Residue changes in a three-helix minibinder against a Parcubacteria polymerase beta nucleotidyltransferase domain-containing protein

The target was a polymerase beta nucleotidyltransferase domain-containing protein from the Parcubacteria group, and the sequence used may be one domain of it. All structures, and all effects on binding described here, were computed with a structure prediction model; none was measured in a laboratory.

Target sequence: MNPCELVDFIFREYNKGISRSRGYIKYMTHPFIISPDQQAALERLEVEALILFGSYAQGIAGPMSDVDVGILLSNPHVLNDHTQKHQLYDALYDILSPVAGNAIKRLCDIDIVFLQDQSVNLQLKYHVAKYGVTLYEKDIRSLANFREYVMERYADFAPLRRAFTHAILARI

Starting binder, 83 residues: MSKLKFDPDFSPEEVYQELESILDEILEKKGIKPGSVSEEDKQKILDILMEMVNKIAENGELSDEDFDKYVERLEKLIKEISQ

Predicted structure:
């Protein structure tokens, strides 16, 4: 492909993203690429899946948006030990900071969320499961298993959420 | 409203987290900044919501009459907070 054809191709792909609904910002960001060395590092840390979520995954990120990444672990019991969790967080931040910097081409903060942590509520897990973009999977079924589990639990709680939210808002 | 049912597979902590997100949604819809509500007032609301869930778990359901009584308690408390 000569240089003029390449520029035309890039411009057409850019314009397709612009012409779509609220997803225009999504198509302006560079892909988040996990190198083979980074994949090997994630595997050594027993990462089952790495999922981009939030504004960058939905294509509505602004100049001040953080990069939100969700982590699934093969052995989530390490999250019950504050020292191991902190060490794991720091190791993941060191791996992912260059990935985000290369993708966005500016200084940005990374928010790492352990999806199996007790502090992560079902609404956040649902958002990741529904709108998340897979950056890395150890196994082709890793994220699919998480999505199935979360969707079942979300459906189980949904009648209660609707009843409490709707009826209370209607009266107050 | 039909009788409300809930599967008790959720741990108390998981339920509490979901109830807190419901409260945040209600406050936002009413134009009340979540940070403007004292922790004490927030806890009072969550205690009522948790009582509703526990009633459902014990009985398998919550009658329309019981639901309305809980909502009346919530309505009064939220009005007091927003004054």

The starting design was modelled as three helices preceded by a loop, sitting against the C-terminal helices of the target. Helix 1 of the binder ran through the middle of the interface. Its Glu14 formed a salt bridge with target Arg153, and its Glu18 and Glu25 did the same with target Arg161. Leu19 and Ile22 lay against target Phe164, and Ile26 reached target Ile168 and Leu169. The N-terminal loop placed Leu4, Phe6 and Phe10 on a greasy patch around target Phe157 and Leu160, while Asp7 lay close to target Asp156, which carries the same charge. Helix 2 contributed Leu49, Met52 and Val53, all against Phe164. Helix 3 added Phe67, Val71 and Leu74, together with Asp68 and Glu72, which paired with target Arg171. Each variant below was built on the parent sequence, meaning the best design up to that point.

The first variant carried E18H. In the parent sequence, Glu18 sat in helix 1, where its side chain hydrogen-bonded to Gln123 and to the backbone of Leu122, packed against Leu122 and Phe157, and formed a salt bridge with Arg161. The variant is expected to be a much weaker binder, and the parent sequence was kept. No dependable placement was predicted for it, so there were no new contacts to read. Histidine lacks the firm negative charge of glutamate, which probably left Arg161 without its partner.

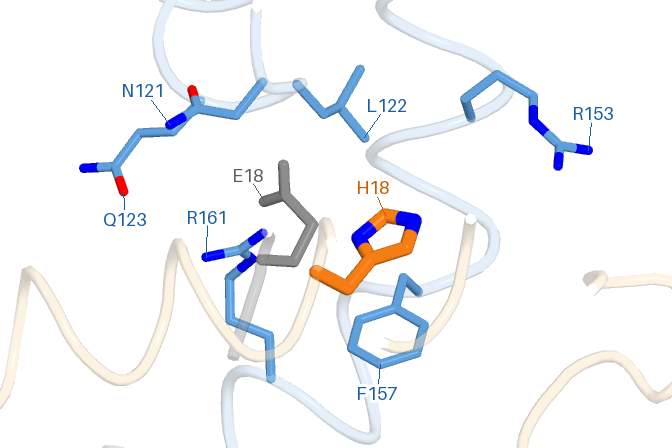
Close-up of E18H, with the old side chain in gray, the new one in orange and target residues, including Leu122, Gln123, Phe157 and Arg161, in blue. Only one of the repeated predictions is pictured each time, with dashes for its possible hydrogen bonds; only those that persist from model to model count as bonds in the text.

The next variant combined L4F+L19M. Leu4, in the loop, had touched target Leu160, Ala163 and Phe164; Leu19, in helix 1, had rested on Phe164. Together the two changes are expected to give a weaker binder, so neither was carried forward. Phe4 kept Leu160 and Phe164 but lost Ala163, while Met19 touched both Phe157 and Phe164. Farther away, Phe67 lost Phe164 and Ile78 lost Ile172. These contacts do not settle which change did the harm.

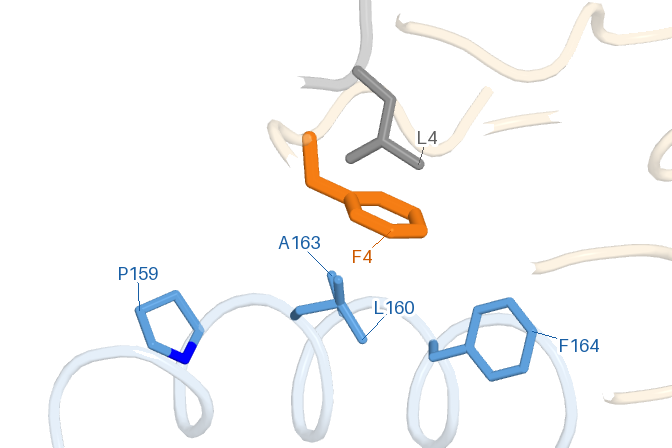
Close-up of L4F beside target Leu160, Ala163 and Phe164.

S21I was then tried alone. Ser21 in helix 1 had hydrogen-bonded to target Arg161. With isoleucine there, the design is expected to be a weaker binder, and the parent sequence again stood. Ile21 packed against Gln123, and the bond to Arg161 was gone. The likely reason is that a greasy side chain suits these polar neighbors poorly.

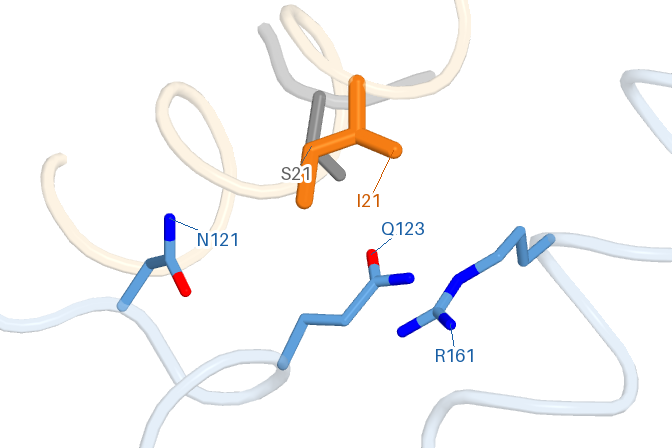
Close-up of S21I near target Asn121, Gln123 and Arg161.

D7P+E72D changed the loop and helix 3 at once. Asp7 had faced the like charge of target Asp156, and Glu72 had formed a salt bridge with target Arg171. This variant is expected to be a stronger binder than its parent, and it became the new parent sequence. Pro7 packed on Phe157 and Leu160, the two residues that neighboring Phe6 no longer touched, and Asp72 kept the salt bridge with Arg171. Removing a negative charge from beside Asp156 is a plausible cause, although the two changes were not tested apart.

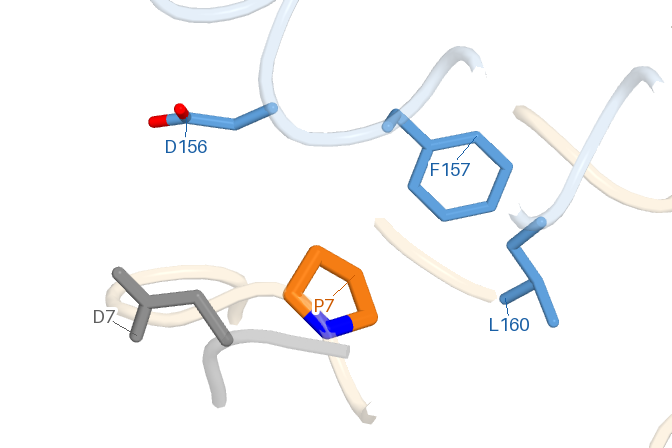
Close-up of D7P with target Asp156, Phe157 and Leu160.

In E18Q+E25Q, two glutamates of helix 1 became neutral. Both had formed salt bridges with target Arg161, and Glu18 had also hydrogen-bonded to the backbone of Leu122 and packed on Leu122 and Phe157. A weaker binder is expected, and the parent sequence was retained. The binder shifted in its predicted placement: Gln18 packed on Phe157 and Leu160, Gln25 on Leu169, and Asp9 gained a salt bridge with Arg153. Neither glutamine bonded to Arg161, so the lost charge pairing probably mattered, though the shared blame cannot be divided.

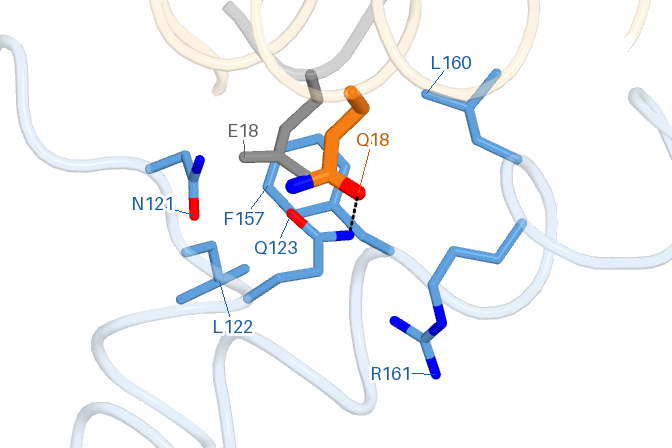
Close-up of E18Q with target Leu122, Phe157, Leu160 and Arg161.

Another pair in helix 1 was E14K+S21A. Glu14 had held target Arg153 through a salt bridge, and Ser21 had hydrogen-bonded to Arg161. The pair is expected to make a much weaker binder and was not adopted. The model offered no trustworthy arrangement of the complex. Lysine would bring a positive charge toward the positive Arg153, a likely source of trouble, but the contribution of S21A remains unknown.

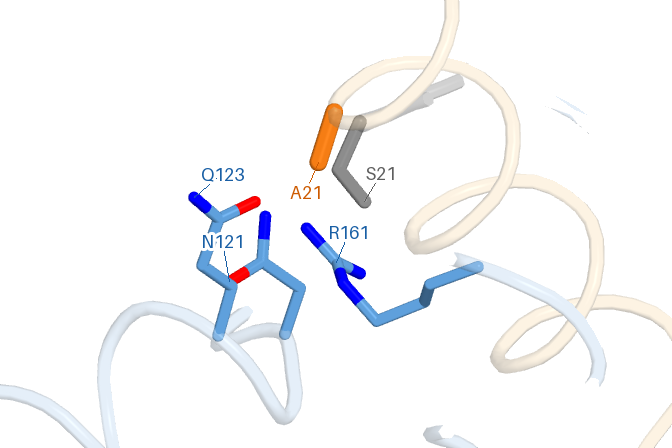
Close-up of S21A near target Asn121, Gln123 and Arg161.

L19F came next as a single change. Leu19 had touched only target Phe164. The variant is expected to be a stronger binder, and Phe19 was carried forward in the new parent sequence. The larger ring packed on Phe157, Leu160 and Phe164 together, and nearby Val15 also came to rest on Phe157. Ser21 lost its hydrogen bond to Arg161, yet the prediction still improved. The wider greasy surface of phenylalanine, set among aromatic and aliphatic neighbors, probably explains the gain.

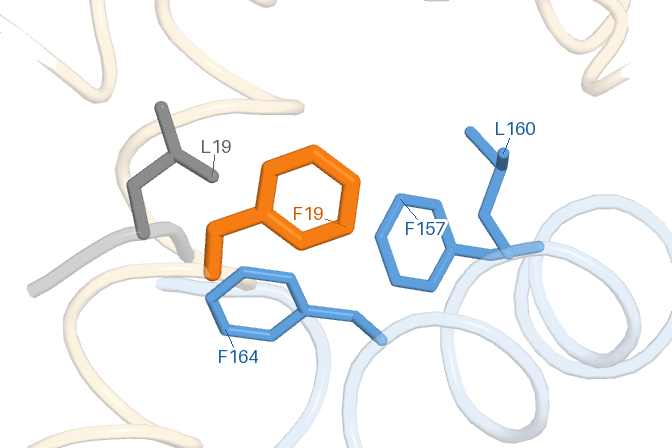
Close-up of L19F, the old binder laid onto the new pose, with target Phe157, Leu160 and Phe164.

E28Y altered a helix 1 residue that had no steady contact with the target. The variant is expected to bind about as well as its parent, so the parent sequence was left as it was. Tyr28 made no steady contact either, which fits a position outside the working interface.

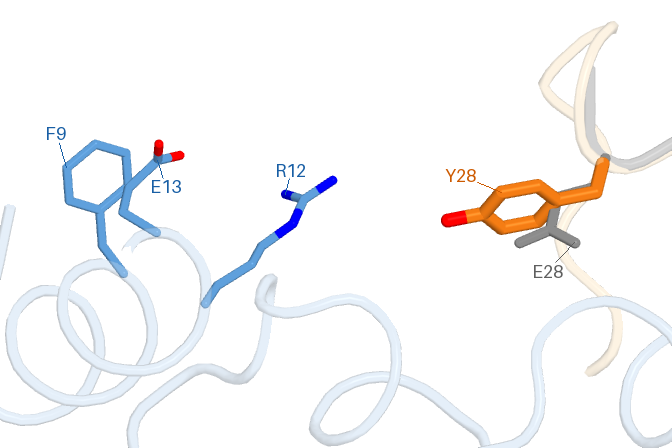
Close-up of E28Y, with target Phe9, Arg12 and Glu13 drawn.

E18D+E28L returned to the same helix. Glu18 now packed on target Asn121, Leu122 and Phe157, hydrogen-bonded to the backbone of Leu122 and Gln123, and kept its salt bridge with Arg161; Glu28 still had no steady contact. The variant is expected to be a far weaker binder and was set aside. Its predicted placement was too uncertain to interpret. Aspartate keeps the charge but is shorter than glutamate, so it may not have reached the same partners; L28 was never tested alone.

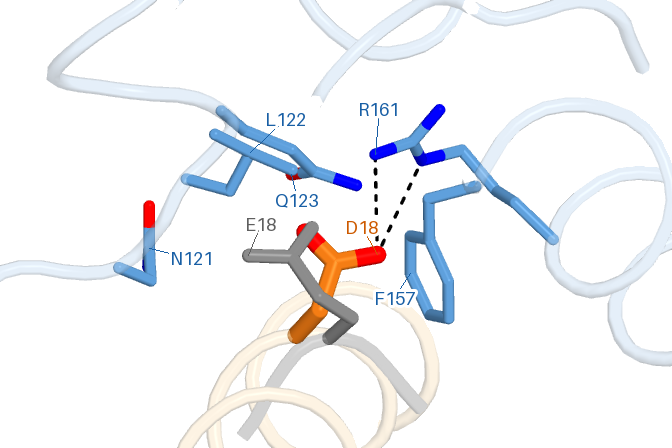
Close-up of E18D with target Leu122, Gln123, Phe157 and Arg161.

E18Q+I22V paired the neutral glutamine with a trimmed Ile22, which had packed on target Arg161, Phe164 and Thr165. Again a weaker binder is expected, and the parent sequence did not change. Val22 touched the same three residues as before. Gln18 still packed on Leu122 and Phe157 and hydrogen-bonded to Arg161, but its bonds to the backbone of Leu122 and Gln123 were lost. An uncharged side chain is generally a poorer partner for arginine, which may account for the drop, although I22V could have added to it.

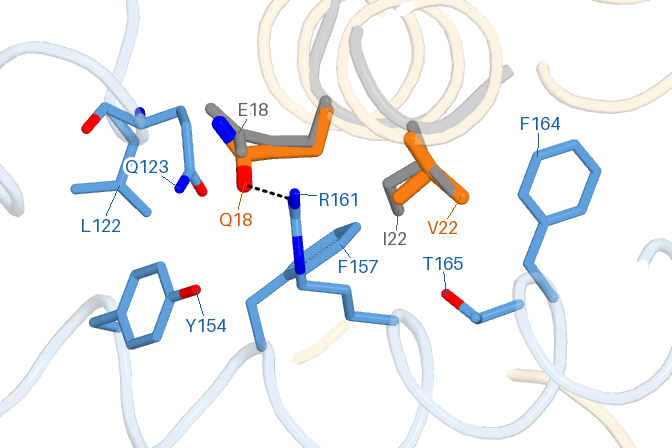
Close-up of E18Q and I22V with target Leu122, Phe157, Arg161, Phe164 and Thr165.

P8T+V71Y touched the loop and helix 3. Pro8 had packed on target Asp156, and Val71 on Ala167 and Arg171. The result is expected to be a much weaker binder, and both changes were dropped. Thr8 had only slight contact with Asp156. Tyr71 stayed on Ala167 and Arg171 and gained a hydrogen bond from its own backbone to Arg171, but Phe67 lost Phe164 and Lys30 lost its bond to the backbone of Ile172. The contacts alone do not account for so large a fall.

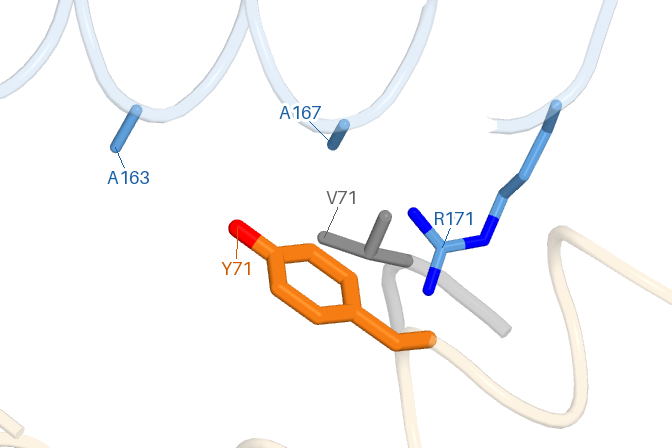
Close-up of V71Y, the old binder laid onto the new pose, with target Ala163, Ala167 and Arg171.

L4I+E13F was a further pairing. Leu4 had packed on target Leu160, while Glu13, early in helix 1, had made no steady contact. This variant is expected to be a stronger binder, and both changes entered the new parent sequence. Curiously, the new side chains did little themselves: Ile4 grazed Leu160 and Ala163, and Phe13 grazed Gln118. Elsewhere, Pro7 packed on Asp156 and Phe157 and Gln17 on Asn121, while Glu18 lost Asn121 and Ile26 lost Ile172. The contacts give no clear reason for the gain, nor do they show which change supplied it.

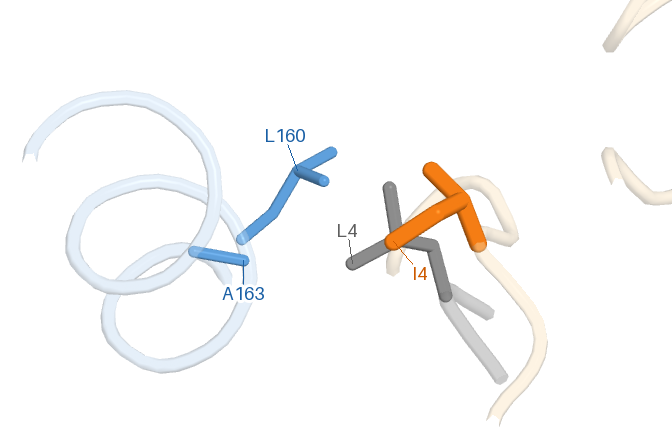
Close-up of L4I with target Leu160 and Ala163.

F19Y+L49W tested two larger or more polar replacements. Phe19 had packed on target Phe157, Leu160 and Phe164, and Leu49, in helix 2, on Phe164. The variant is expected to be a weaker binder, and the parent sequence held. Trp49 gained Leu160 and kept Phe164, but Tyr19 had no steady contact with the target, and Ile22 lost Phe164 and Thr165. The added hydroxyl of tyrosine may suit this greasy pocket badly, though the bulk of Trp49 could equally have disturbed it.

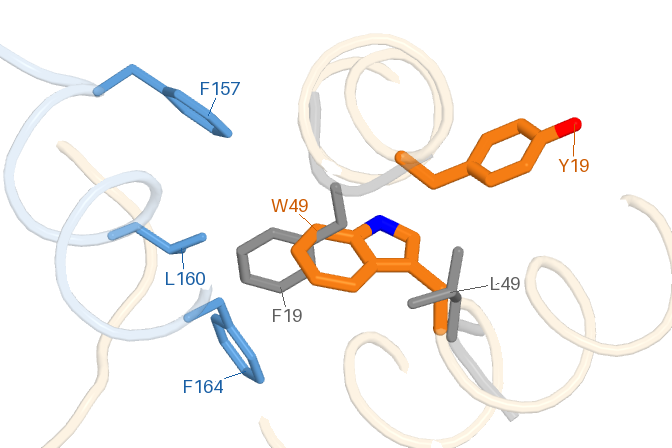
Close-up of F19Y and L49W with target Phe157, Leu160 and Phe164.

M52L+E75R joined a change in helix 2 to one in helix 3. Met52 had packed on target Phe164, and Glu75 on Arg171 and Ile172. Binding is expected to be essentially unchanged, and the parent sequence was kept. Leu52 made only light contact with Phe164, whereas the side chain of Arg75 hydrogen-bonded to the backbone of Ala167. Small gains and losses elsewhere, including the loss of the Lys30 bond to Ile172, may have balanced out.

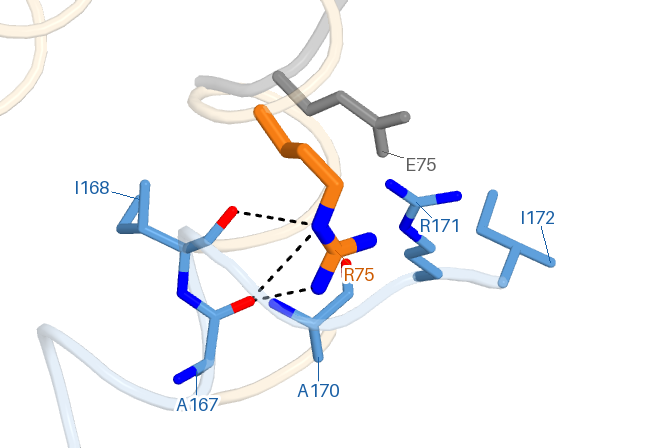
Close-up of E75R with target Ala167, Arg171 and Ile172.

E14Q isolated the charge of Glu14, which had formed a salt bridge with target Arg153. No real difference in binding is expected, and Glu14 stayed. Gln14 hydrogen-bonded to Arg153 instead, so a polar partner without charge was probably sufficient here.

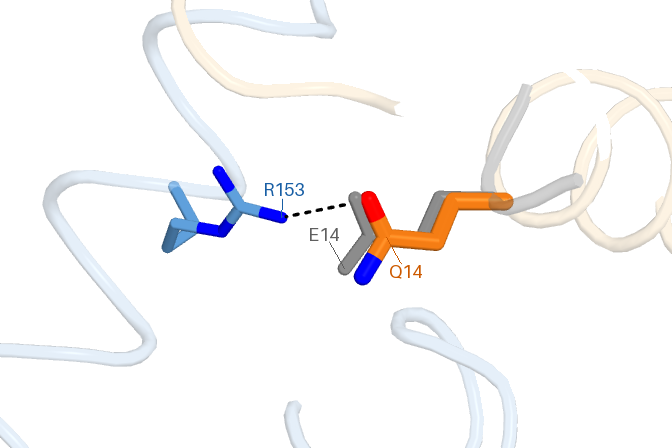
Close-up of E14Q with target Arg153.

P7S+F10G returned to the loop. Pro7 had packed on target Asp156 and Phe157, and Phe10 on Leu122, Arg153 and Phe157. The variant is expected to be a drastically weaker binder, and it was not carried forward. No reliable placement emerged. Serine is smaller and more polar than proline, and glycine has no side chain to pack, so lost greasy contact is the likely reason, with the two effects unseparated.

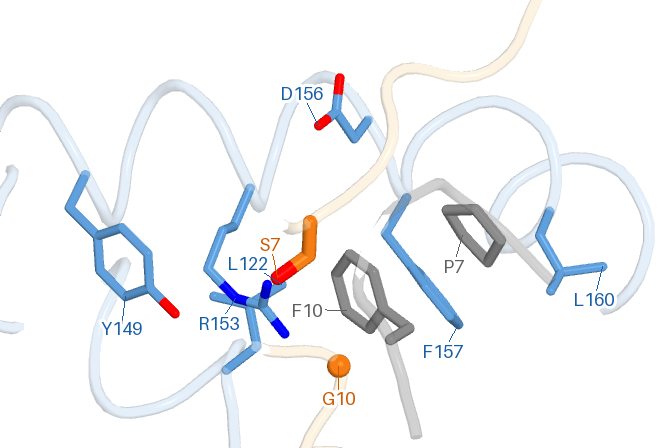
Close-up of P7S and F10G, the variant laid onto the earlier design's pose, with target Leu122, Arg153, Asp156 and Phe157.

The best design overall was therefore the parent sequence formed by L4I+E13F, which also carried D7P, E72D and L19F. It is expected to be a far stronger binder than the starting design, and its interface was predicted with confidence.

Final binder: MSKIKFPPDFSPFEVYQEFESILDEILEKKGIKPGSVSEEDKQKILDILMEMVNKIAENGELSDEDFDKYVDRLEKLIKEISQ

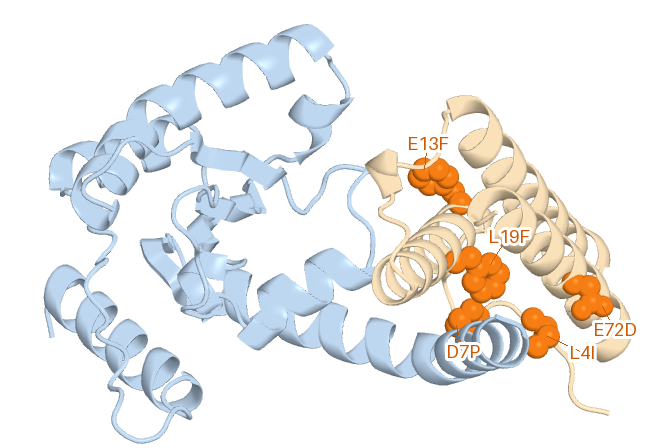
The whole final complex, with the target in pale blue, the binder in pale orange and the side chains that differ from the start as orange spheres.

Taken together, the predictions favor a binder whose first helix offers this target both charge and grease. Position 18 calls for glutamate, facing Arg161 and the backbone of Leu122 and Gln123: histidine alone was predicted to be much worse, and glutamine and aspartate also fared badly, though always beside another change. Position 19 favors phenylalanine, which did better than leucine when tested alone; tyrosine and methionine appeared only in weaker pairs. Position 14 needs a polar partner for Arg153, either glutamate or glutamine, and lysine is best avoided, with some doubt because it was tested beside S21A. Position 21 should stay small and polar, since isoleucine alone was unfavorable.

In the loop, the predictions favor proline at position 7 over aspartate near Asp156, and phenylalanine at position 10 on Leu122, Arg153 and Phe157, although each was tested only in combination. Helix 3 should keep an acidic residue at position 72 for Arg171, where aspartate served as well as glutamate in keeping the salt bridge. It is also safer to leave Pro8 and Val71 alone, because changing both was predicted to be costly. Position 28 tolerated tyrosine and offers little to gain. The benefit of Ile4 with Phe13 is best treated as a property of the pair, with its cause still open.